A histidine, flanked in sequence by an arginine and a cysteine, sits among the charged loops of this binding site. The target is a pentapeptide repeat-containing protein from Gammaproteobacteria, possibly just one domain of it, and the binder is an antibody Fv. Every structure and every verdict on binding here comes from computation, not experiment.

Target sequence: MRNLFAPSLVGLRLQKSSFLFAKFRDCLFEETELRKSDFTESEFYNTEFRHCDLSRCDFSLTDGLDINHEINNISSMKIHQDAGFIILRRMGVIIS

Starting Fv: VH: QVQLVESGAEVKKPGSSVKVSCKASGGNFDDLIISWVRQAPGRGLEWMGRFRVYRSTPNYAQNFPGRVTITADKSTSTVYMELRSLTSDDTAVYYCARTLNGRYFPVWGQGTMVTVSS VL: AIRMTQSPSTLSASVGDRVTITCRASQTIDDVLAWYQQKPGKAPKLLIYDSDILDSGVPSRFSGSGSGTEFTLTISSLQPDDFATYYCQQADPDYPLTFGQGTRLEIK

Modelled complex:
Amino acid sequence: MRNLFAPSLVGLRLQKSSFLFAKFRDCLFEETELRKSDFTESEFYNTEFRHCDLSRCDFSLTDGLDINHEINNISSMKIHQDAGFIILRRMGVIIS
Amino acid sequence: QVQLVESGAEVKKPGSSVKVSCKASGGNFDDLIISWVRQAPGRGLEWMGRFRVYRSTPNYAQNFPGRVTITADKSTSTVYMELRSLTSDDTAVYYCARTLNGRYFPVWGQGTMVTVSS
Amino acid sequence: AIRMTQSPSTLSASVGDRVTITCRASQTIDDVLAWYQQKPGKAPKLLIYDSDILDSGVPSRFSGSGSGTEFTLTISSLQPDDFATYYCQQADPDYPLTFGQGTRLEIK
């Protein structure tokens, strides 16, 4: 699937899925099982993850990823540096 | 981060109900999913249900059919668990706990002892 | 429901010992398993989640391993503060949350 447009993905079992080069626009993932999934080079616009299992996912080379680490399981995620800075800012770290 | 403080111990008669409160502080209340877990004396842990504050929706364990109601008051950042039709088998410590992605419990309240005796 | 069975039920060991507690699931739960420590009169404390990830602030002498149906919690050098009951918990998204029956660790 290359383009997702405003879906609400609630309670779905999507572990070990491939979302390579996908575009997510206005999407909501809520309580979604995504662990061990590949999001490499995917783009995210106004897309939220709430209470998801994102553990061991590959988010390498993504753009626009914003994950609230306090409510999602992010253990062992691979992330692009931009997403890493967003997580650090959510933790209260000042990046200069 | 998030801290959970529960209401005080209660002594109840069989056939009555109990409502335990769980006040959250130190985080965004709307982001919380709160589970209730009980532990009878000398026994293990038993999950009772959860409440998603953002959606204002509960899910209940099958072991308590029709007996559990979980609600929240956003103005006081408090989640409530009511257990009805009490028996002596319901004597236990009742914990609220914040969940991580709906499945792990990194933060627990201090527990509320509920004693059901005739 | 997924049954979680811990062994042993009670374990006696001396300070400095390496101890291992086992948890077996009645069916595969991948690595979606947590370990908790509970001391008398206290709430459980999360030690490990996702089979082998230490929670923040947990001493490095604690470690977890396993996947599928068999999991272990290891304390590499037992300390007096480790006297407690330990619970495993499965969190497979297809099934209600269940806990193991507990392992009581007693200091010899």

Numbering is sequential along each chain, not by an antibody scheme. Residues marked VH or VL are the binder's, and all others are the target's. The histidine is His51, with acidic Glu30, Glu31, Glu33 and Asp53 and basic Arg35, Lys36 and Arg56 also in the site. Each mutant is built on the baseline, the best design so far, and compared with it.

We begin with VH Asp31Arg + VL Tyr49Ser. VH Asp31, in CDR-H1, forms a salt bridge with Arg50, makes a backbone hydrogen bond with His51 and rests against Ile71. VL Tyr49, in the framework, grazes Asn73 and Ser75. The mutant's predicted grip on the target loosens. It cannot be placed reliably, so there are no new contacts to read. Arginine facing Arg50 could be repulsive, but either mutation may contribute.

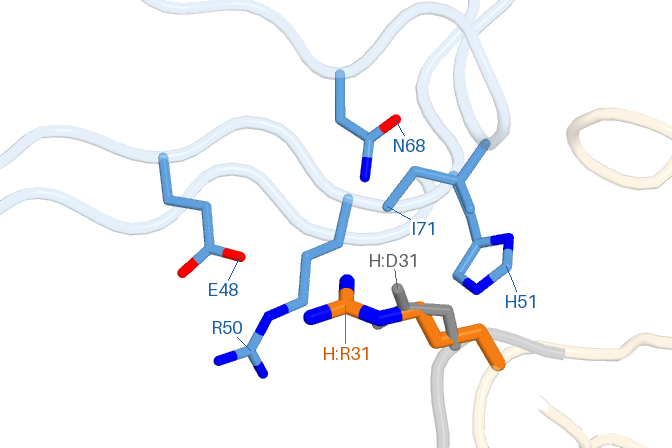
VH Asp31Arg near the target's Arg50, His51 and Ile71, with the old side chain gray, the new one orange and target residues blue. Dashes in these pictures mark polar contacts in a single prediction; a bond that most other predictions lack is treated as absent in the text.

Next, VH Asp31Thr + VL Asp30Pro replaces the same aspartate and one in CDR-L1 that pairs with Arg35 and Lys36. Against the baseline, this mutant loses on predicted affinity. Its position on the target is uncertain. Both mutations remove a charge that complements the target, and proline also restricts the backbone, so there are several plausible causes.

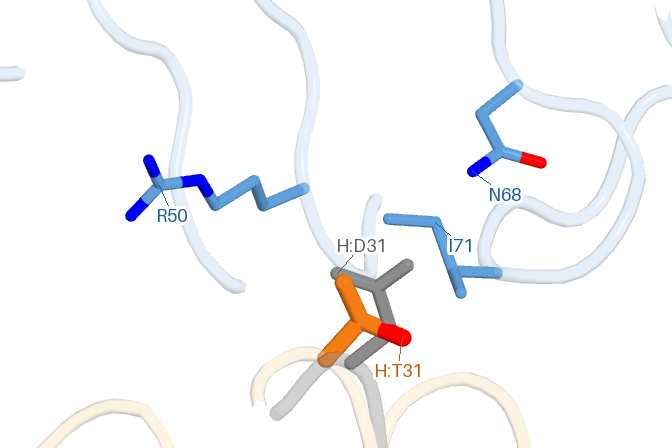
VH Asp31Thr beside the target's Arg50, Asn68 and Ile71.

VH Leu100His + VL Asp30Gln changes a CDR-H3 leucine lying against Asn73, and again the partner of Arg35 and Lys36. Given these mutations, the Fv is expected to fall short of the baseline in binding. No dependable complex emerges. Both mutants that neutralize VL Asp30 fare poorly, which suggests its charge is useful, though neither tests it alone.

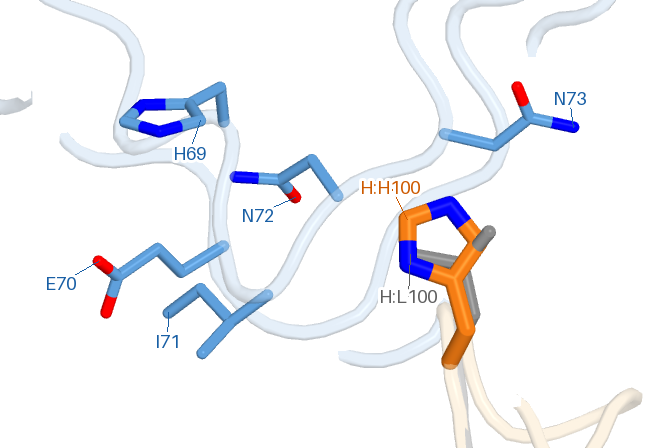
VH Leu100His near the target's Ile71, Asn72 and Asn73.

Consider VH Leu32Pro + VH Arg98Val. The CDR-H1 leucine only brushes His51, while the arginine, at the base of CDR-H3, hydrogen-bonds to the Glu70 backbone. The change is roughly neutral for predicted binding, and the baseline stays. Neither new residue keeps a steady hold on the target, and VH Tyr54 shifts from Arg50 toward Glu30, Glu31 and His51. The bond to Glu70 may be dispensable, or the shift may compensate.

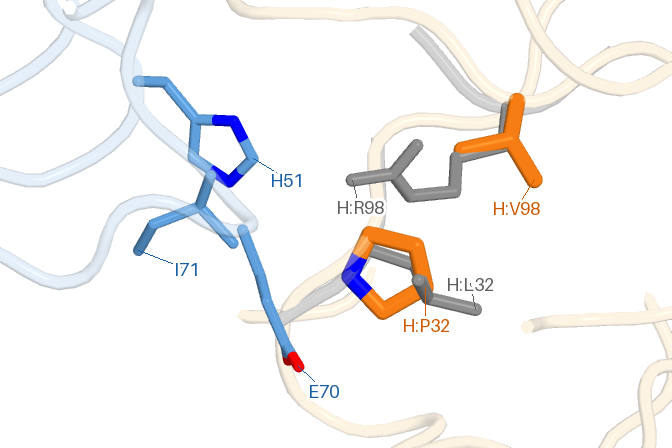
VH Arg98Val and VH Leu32Pro with the target's His51, Glu70 and Ile71.

In VH Arg52Lys + VL Val32Ile, the original CDR-H2 arginine lies against Glu31 and forms a salt bridge with it, while the CDR-L1 valine hardly reaches Arg35. What the pair does in the model is boost binding, giving a new baseline. Lysine preserves the Glu31 contacts, and the longer isoleucine settles against Arg35. VH Tyr54 leaves Arg50 for Glu31 and His51, much as in the preceding tie. Better packing at Arg35 is therefore an attractive explanation, but the mutations are not separated.

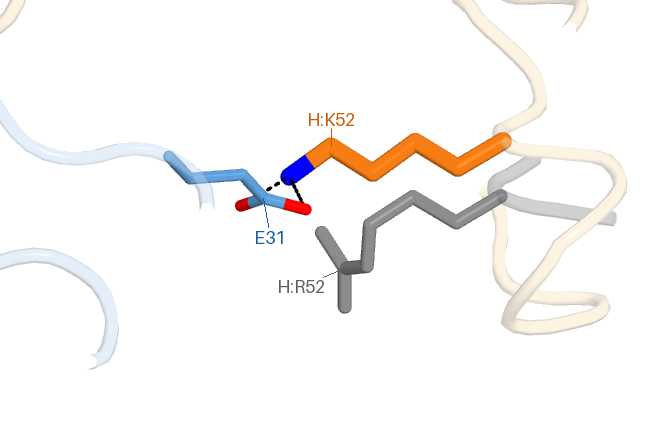
VH Arg52Lys next to the target's Glu31.

Now take VH Arg55Lys + VL Asp31Trp. The CDR-H2 arginine pairs with Glu30 and Glu31, and the CDR-L1 aspartate with Arg35, Lys36 and Arg56. With both installed, the Fv is predicted to be a roughly equivalent binder, so neither is kept. Lysine maintains the salt bridges. Tryptophan lies against the same basic residues as the aspartate and hydrogen-bonds to Ser55. Aromatic rings sit well against long cationic side chains, so packing may replace the lost charge pairing.

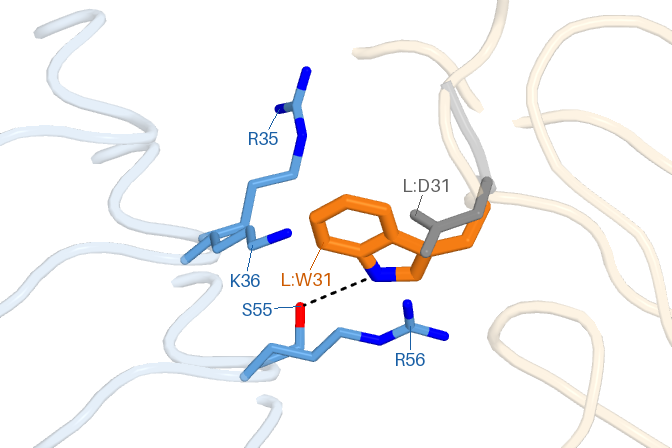
VL Asp31Trp among the target's Arg35, Lys36, Ser55 and Arg56.

VH Arg98Asp + VL Pro93Asp alters the arginine bonded to the Glu70 backbone and a CDR-L3 proline resting on Glu33. The predicted grip neither tightens nor loosens appreciably, and the baseline stands. Neither aspartate finds a lasting partner. With valine and aspartate both tolerated at VH 98, its hydrogen bond probably contributes little.

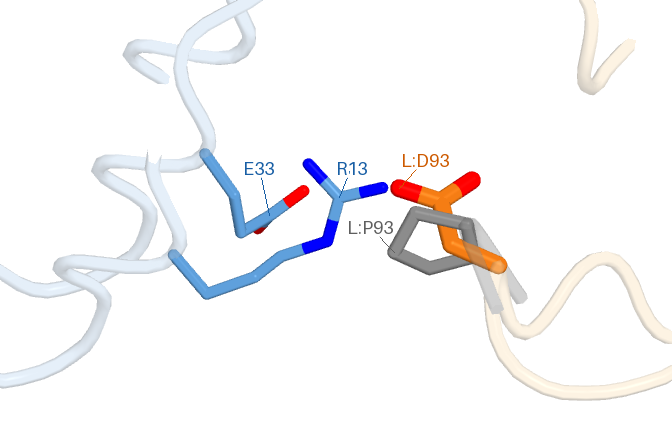
VL Pro93Asp near the target's Arg13 and Glu33.

VH Asp31Phe + VL Asp52Ser replaces the aspartate touching Arg50, His51 and Ile71, along with a CDR-L2 aspartate paired with Arg56. Against the baseline, the mutant loses heavily on predicted affinity. The model gives it no trustworthy placement. Neither replacement can form a salt bridge, and phenylalanine may also be too bulky, but the causes cannot be untangled.

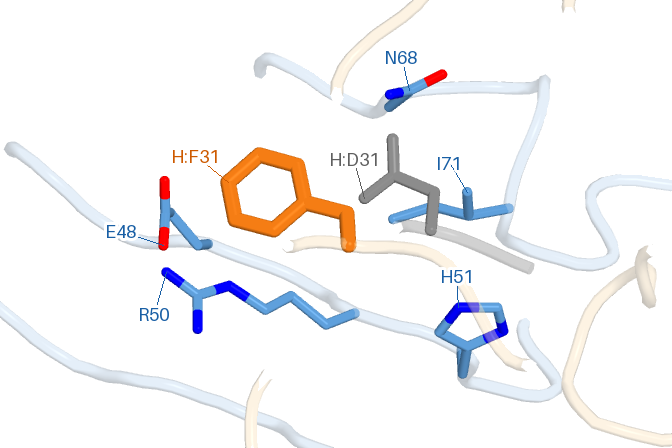
VH Asp31Phe near the target's Arg50, His51 and Ile71.

VH Asp31Arg now appears alone, reversing the charge of the residue that meets Arg50, His51 and Ile71. This mutant is expected to fall far short of the baseline in binding. Again the complex is uncertain, but here a single mutation is responsible. Repulsion from Arg50 is plausible. Since the mutants carrying neutral threonine and phenylalanine also lose, the broader inference is that this spot favors a short acidic side chain.

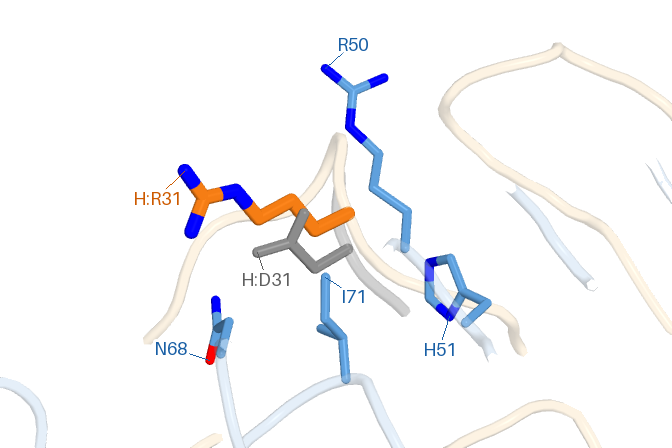
VH Asp31Arg with the target's Arg50, His51, Asn68 and Ile71.

VH Asn101Val changes a CDR-H3 asparagine that sits against His51 and Cys52 and hydrogen-bonds to the Cys52 backbone. The mutation helps predicted binding and joins the baseline. Valine gives up the hydrogen bond and nestles against His51, Asn72 and Asn73. A compact nonpolar group probably fits this spot better, and it costs less to strip of water than an amide does.

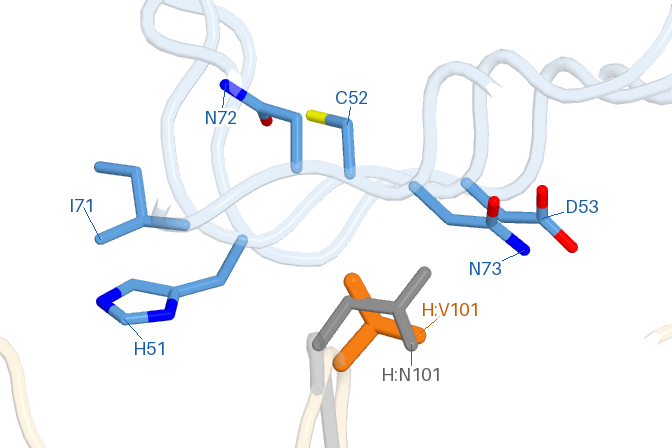
VH Asn101Val among the target's His51, Cys52, Asn72 and Asn73.

VH Val101Leu + VL Tyr49Asn enlarges that valine, in contact with His51, Asn72 and Asn73, and replaces the tyrosine now lying against Ser75. The computed effect is to reduce binding. Leucine reaches His51, Cys52, Asp53 and Asn73, while the new asparagine only skims Ser75. Hydrogen bonds from VH Asp31 to His51 and from VL Asp50 to Ser75 disappear. Leucine may crowd its neighbors, although the VL mutation could equally be the cause.

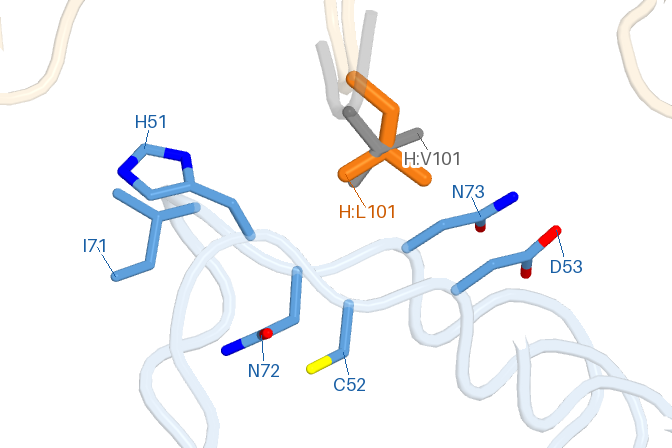
VH Val101Leu among the target's His51, Cys52, Asp53 and Asn73.

VL Asp31Gly removes the side chain that pairs with Arg35 and Arg56 in this baseline. With glycine installed, the Fv is predicted to be an inferior binder. Only a faint contact with Arg35 remains. Recall that tryptophan was tolerated here. The position seems to need a side chain that engages the basic patch, by charge or by packing, and glycine may also make the loop too flexible.

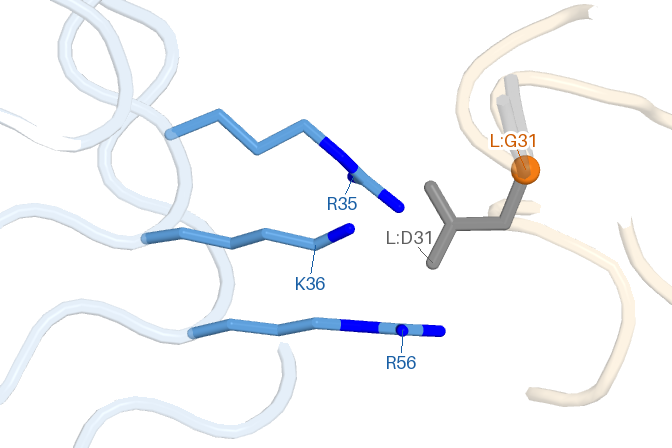
VL Asp31Gly facing the target's Arg35, Lys36 and Arg56.

Turn to VH Arg103Lys + VL Ile53Val. The CDR-H3 arginine bridges Glu33 and Asp53 and presses on Asp53, close to the like-charged Arg35. The CDR-L2 isoleucine rests on Ser75. The predicted grip tightens greatly, and both mutations enter the baseline. Lysine keeps the salt bridges and remains near Arg35, but no longer presses on Asp53, which VH Val101 now reaches. The VL valine still meets Ser75. Smaller side chains may allow closer seating, though these modest changes do not explain so large a gain or show which mutation provides it.

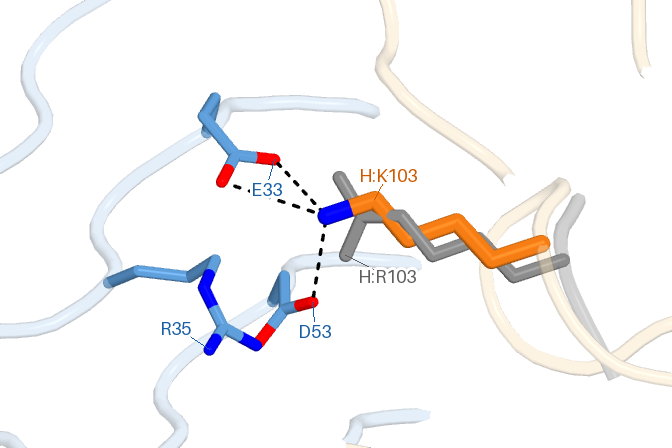
VH Arg103Lys with the target's Glu33, Arg35 and Asp53.

VH Val53Pro changes a CDR-H2 residue with no steady target contact. Against the baseline, the mutant roughly ties on predicted affinity and is not kept. Proline also stays clear of the target, and the loop apparently accommodates its rigidity.

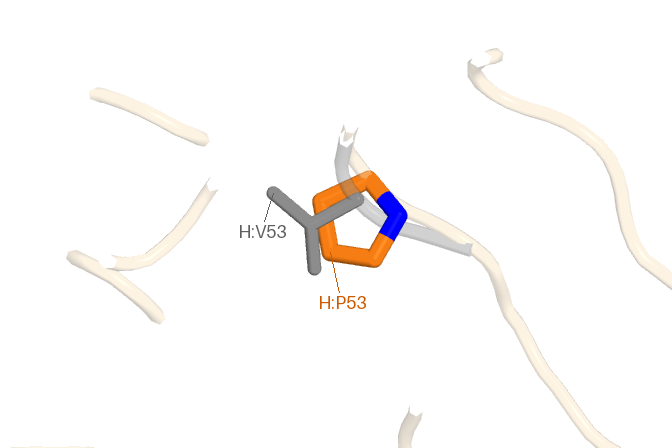
VH Val53Pro, with no target residue close enough to be drawn.

VL Tyr49Ile + VL Asp92Ser replaces the tyrosine against Ser75 and a CDR-L3 aspartate without a stable partner. The mutant is expected to bind about as well as the baseline, which stays. Isoleucine lightly touches Asn73 and Ser75, and serine finds no steady contact. Both positions look peripheral, unless their effects cancel.

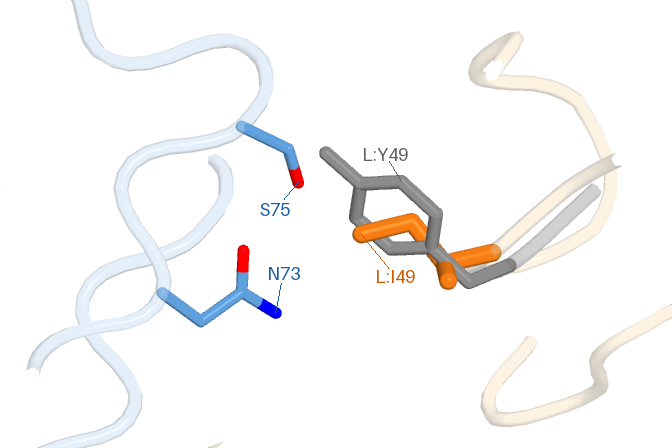
VL Tyr49Ile beside the target's Asn73 and Ser75.

VL Tyr49Ile by itself tests the ring that rests on Ser75. The change is about neutral for predicted binding and is not adopted. Isoleucine again only grazes Asn73 and Ser75. The ring seems unnecessary, and the previous tie probably hides no cancellation. Serine and asparagine here occur only in losing double mutants, so their own effects remain unknown.

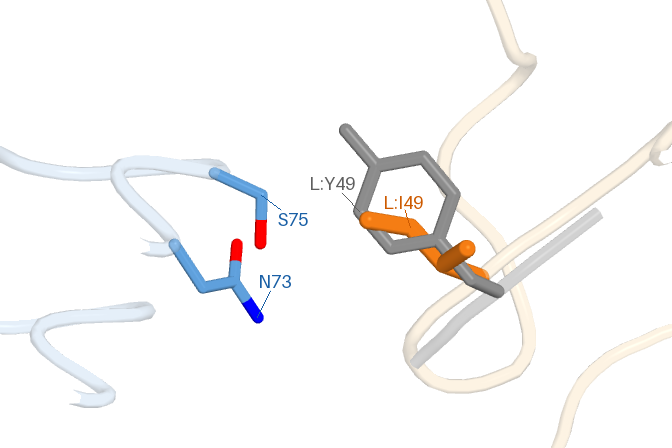
The single mutation VL Tyr49Ile near the target's Asn73 and Ser75.

The best design overall carries VH Arg52Lys + Asn101Val + Arg103Lys and VL Val32Ile + Ile53Val. It is predicted to bind far better than the starting Fv, with a confidently modelled interface.

Final Fv: VH: QVQLVESGAEVKKPGSSVKVSCKASGGNFDDLIISWVRQAPGRGLEWMGRFKVYRSTPNYAQNFPGRVTITADKSTSTVYMELRSLTSDDTAVYYCARTLVGKYFPVWGQGTMVTVSS VL: AIRMTQSPSTLSASVGDRVTITCRASQTIDDILAWYQQKPGKAPKLLIYDSDVLDSGVPSRFSGSGSGTEFTLTISSLQPDDFATYYCQQADPDYPLTFGQGTRLEIK

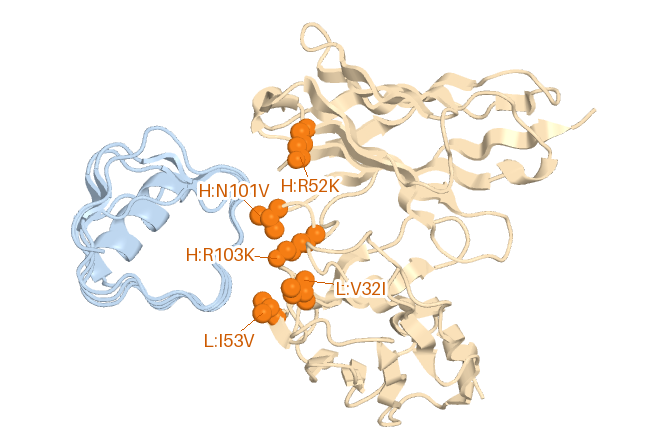
The whole final complex, with the target pale blue, the binder pale orange and side chains that differ from the start as orange spheres.

What does this target want? Around His51, the predictions favor a small nonpolar valine at VH 101 and aspartate at VH 31. That aspartate keeps its contacts with His51 and Ile71 in the final model, although its salt bridge with Arg50 is no longer seen.

Elsewhere they favor complementary charge. Basic side chains at VH 52 and 55 meet the Glu30 and Glu31 patch, and lysine at VH 103 meets Glu33 and Asp53. Aspartates at VL 30, 31 and 52 face Arg35, Lys36 and Arg56, with tryptophan a possible substitute at VL 31. Isoleucine at VL 32 and valine at VL 53 supply packing, though each arrives with a lysine mutation and shares the credit. VH 53 and 98 and VL 49, 92 and 93 appear more forgiving.

The predictions argue most clearly against arginine at VH 31 and glycine at VL 31. With less certainty, they discourage other replacements at VH 31, removing the charge at VL 30 or 52, and enlarging VH 101 to leucine.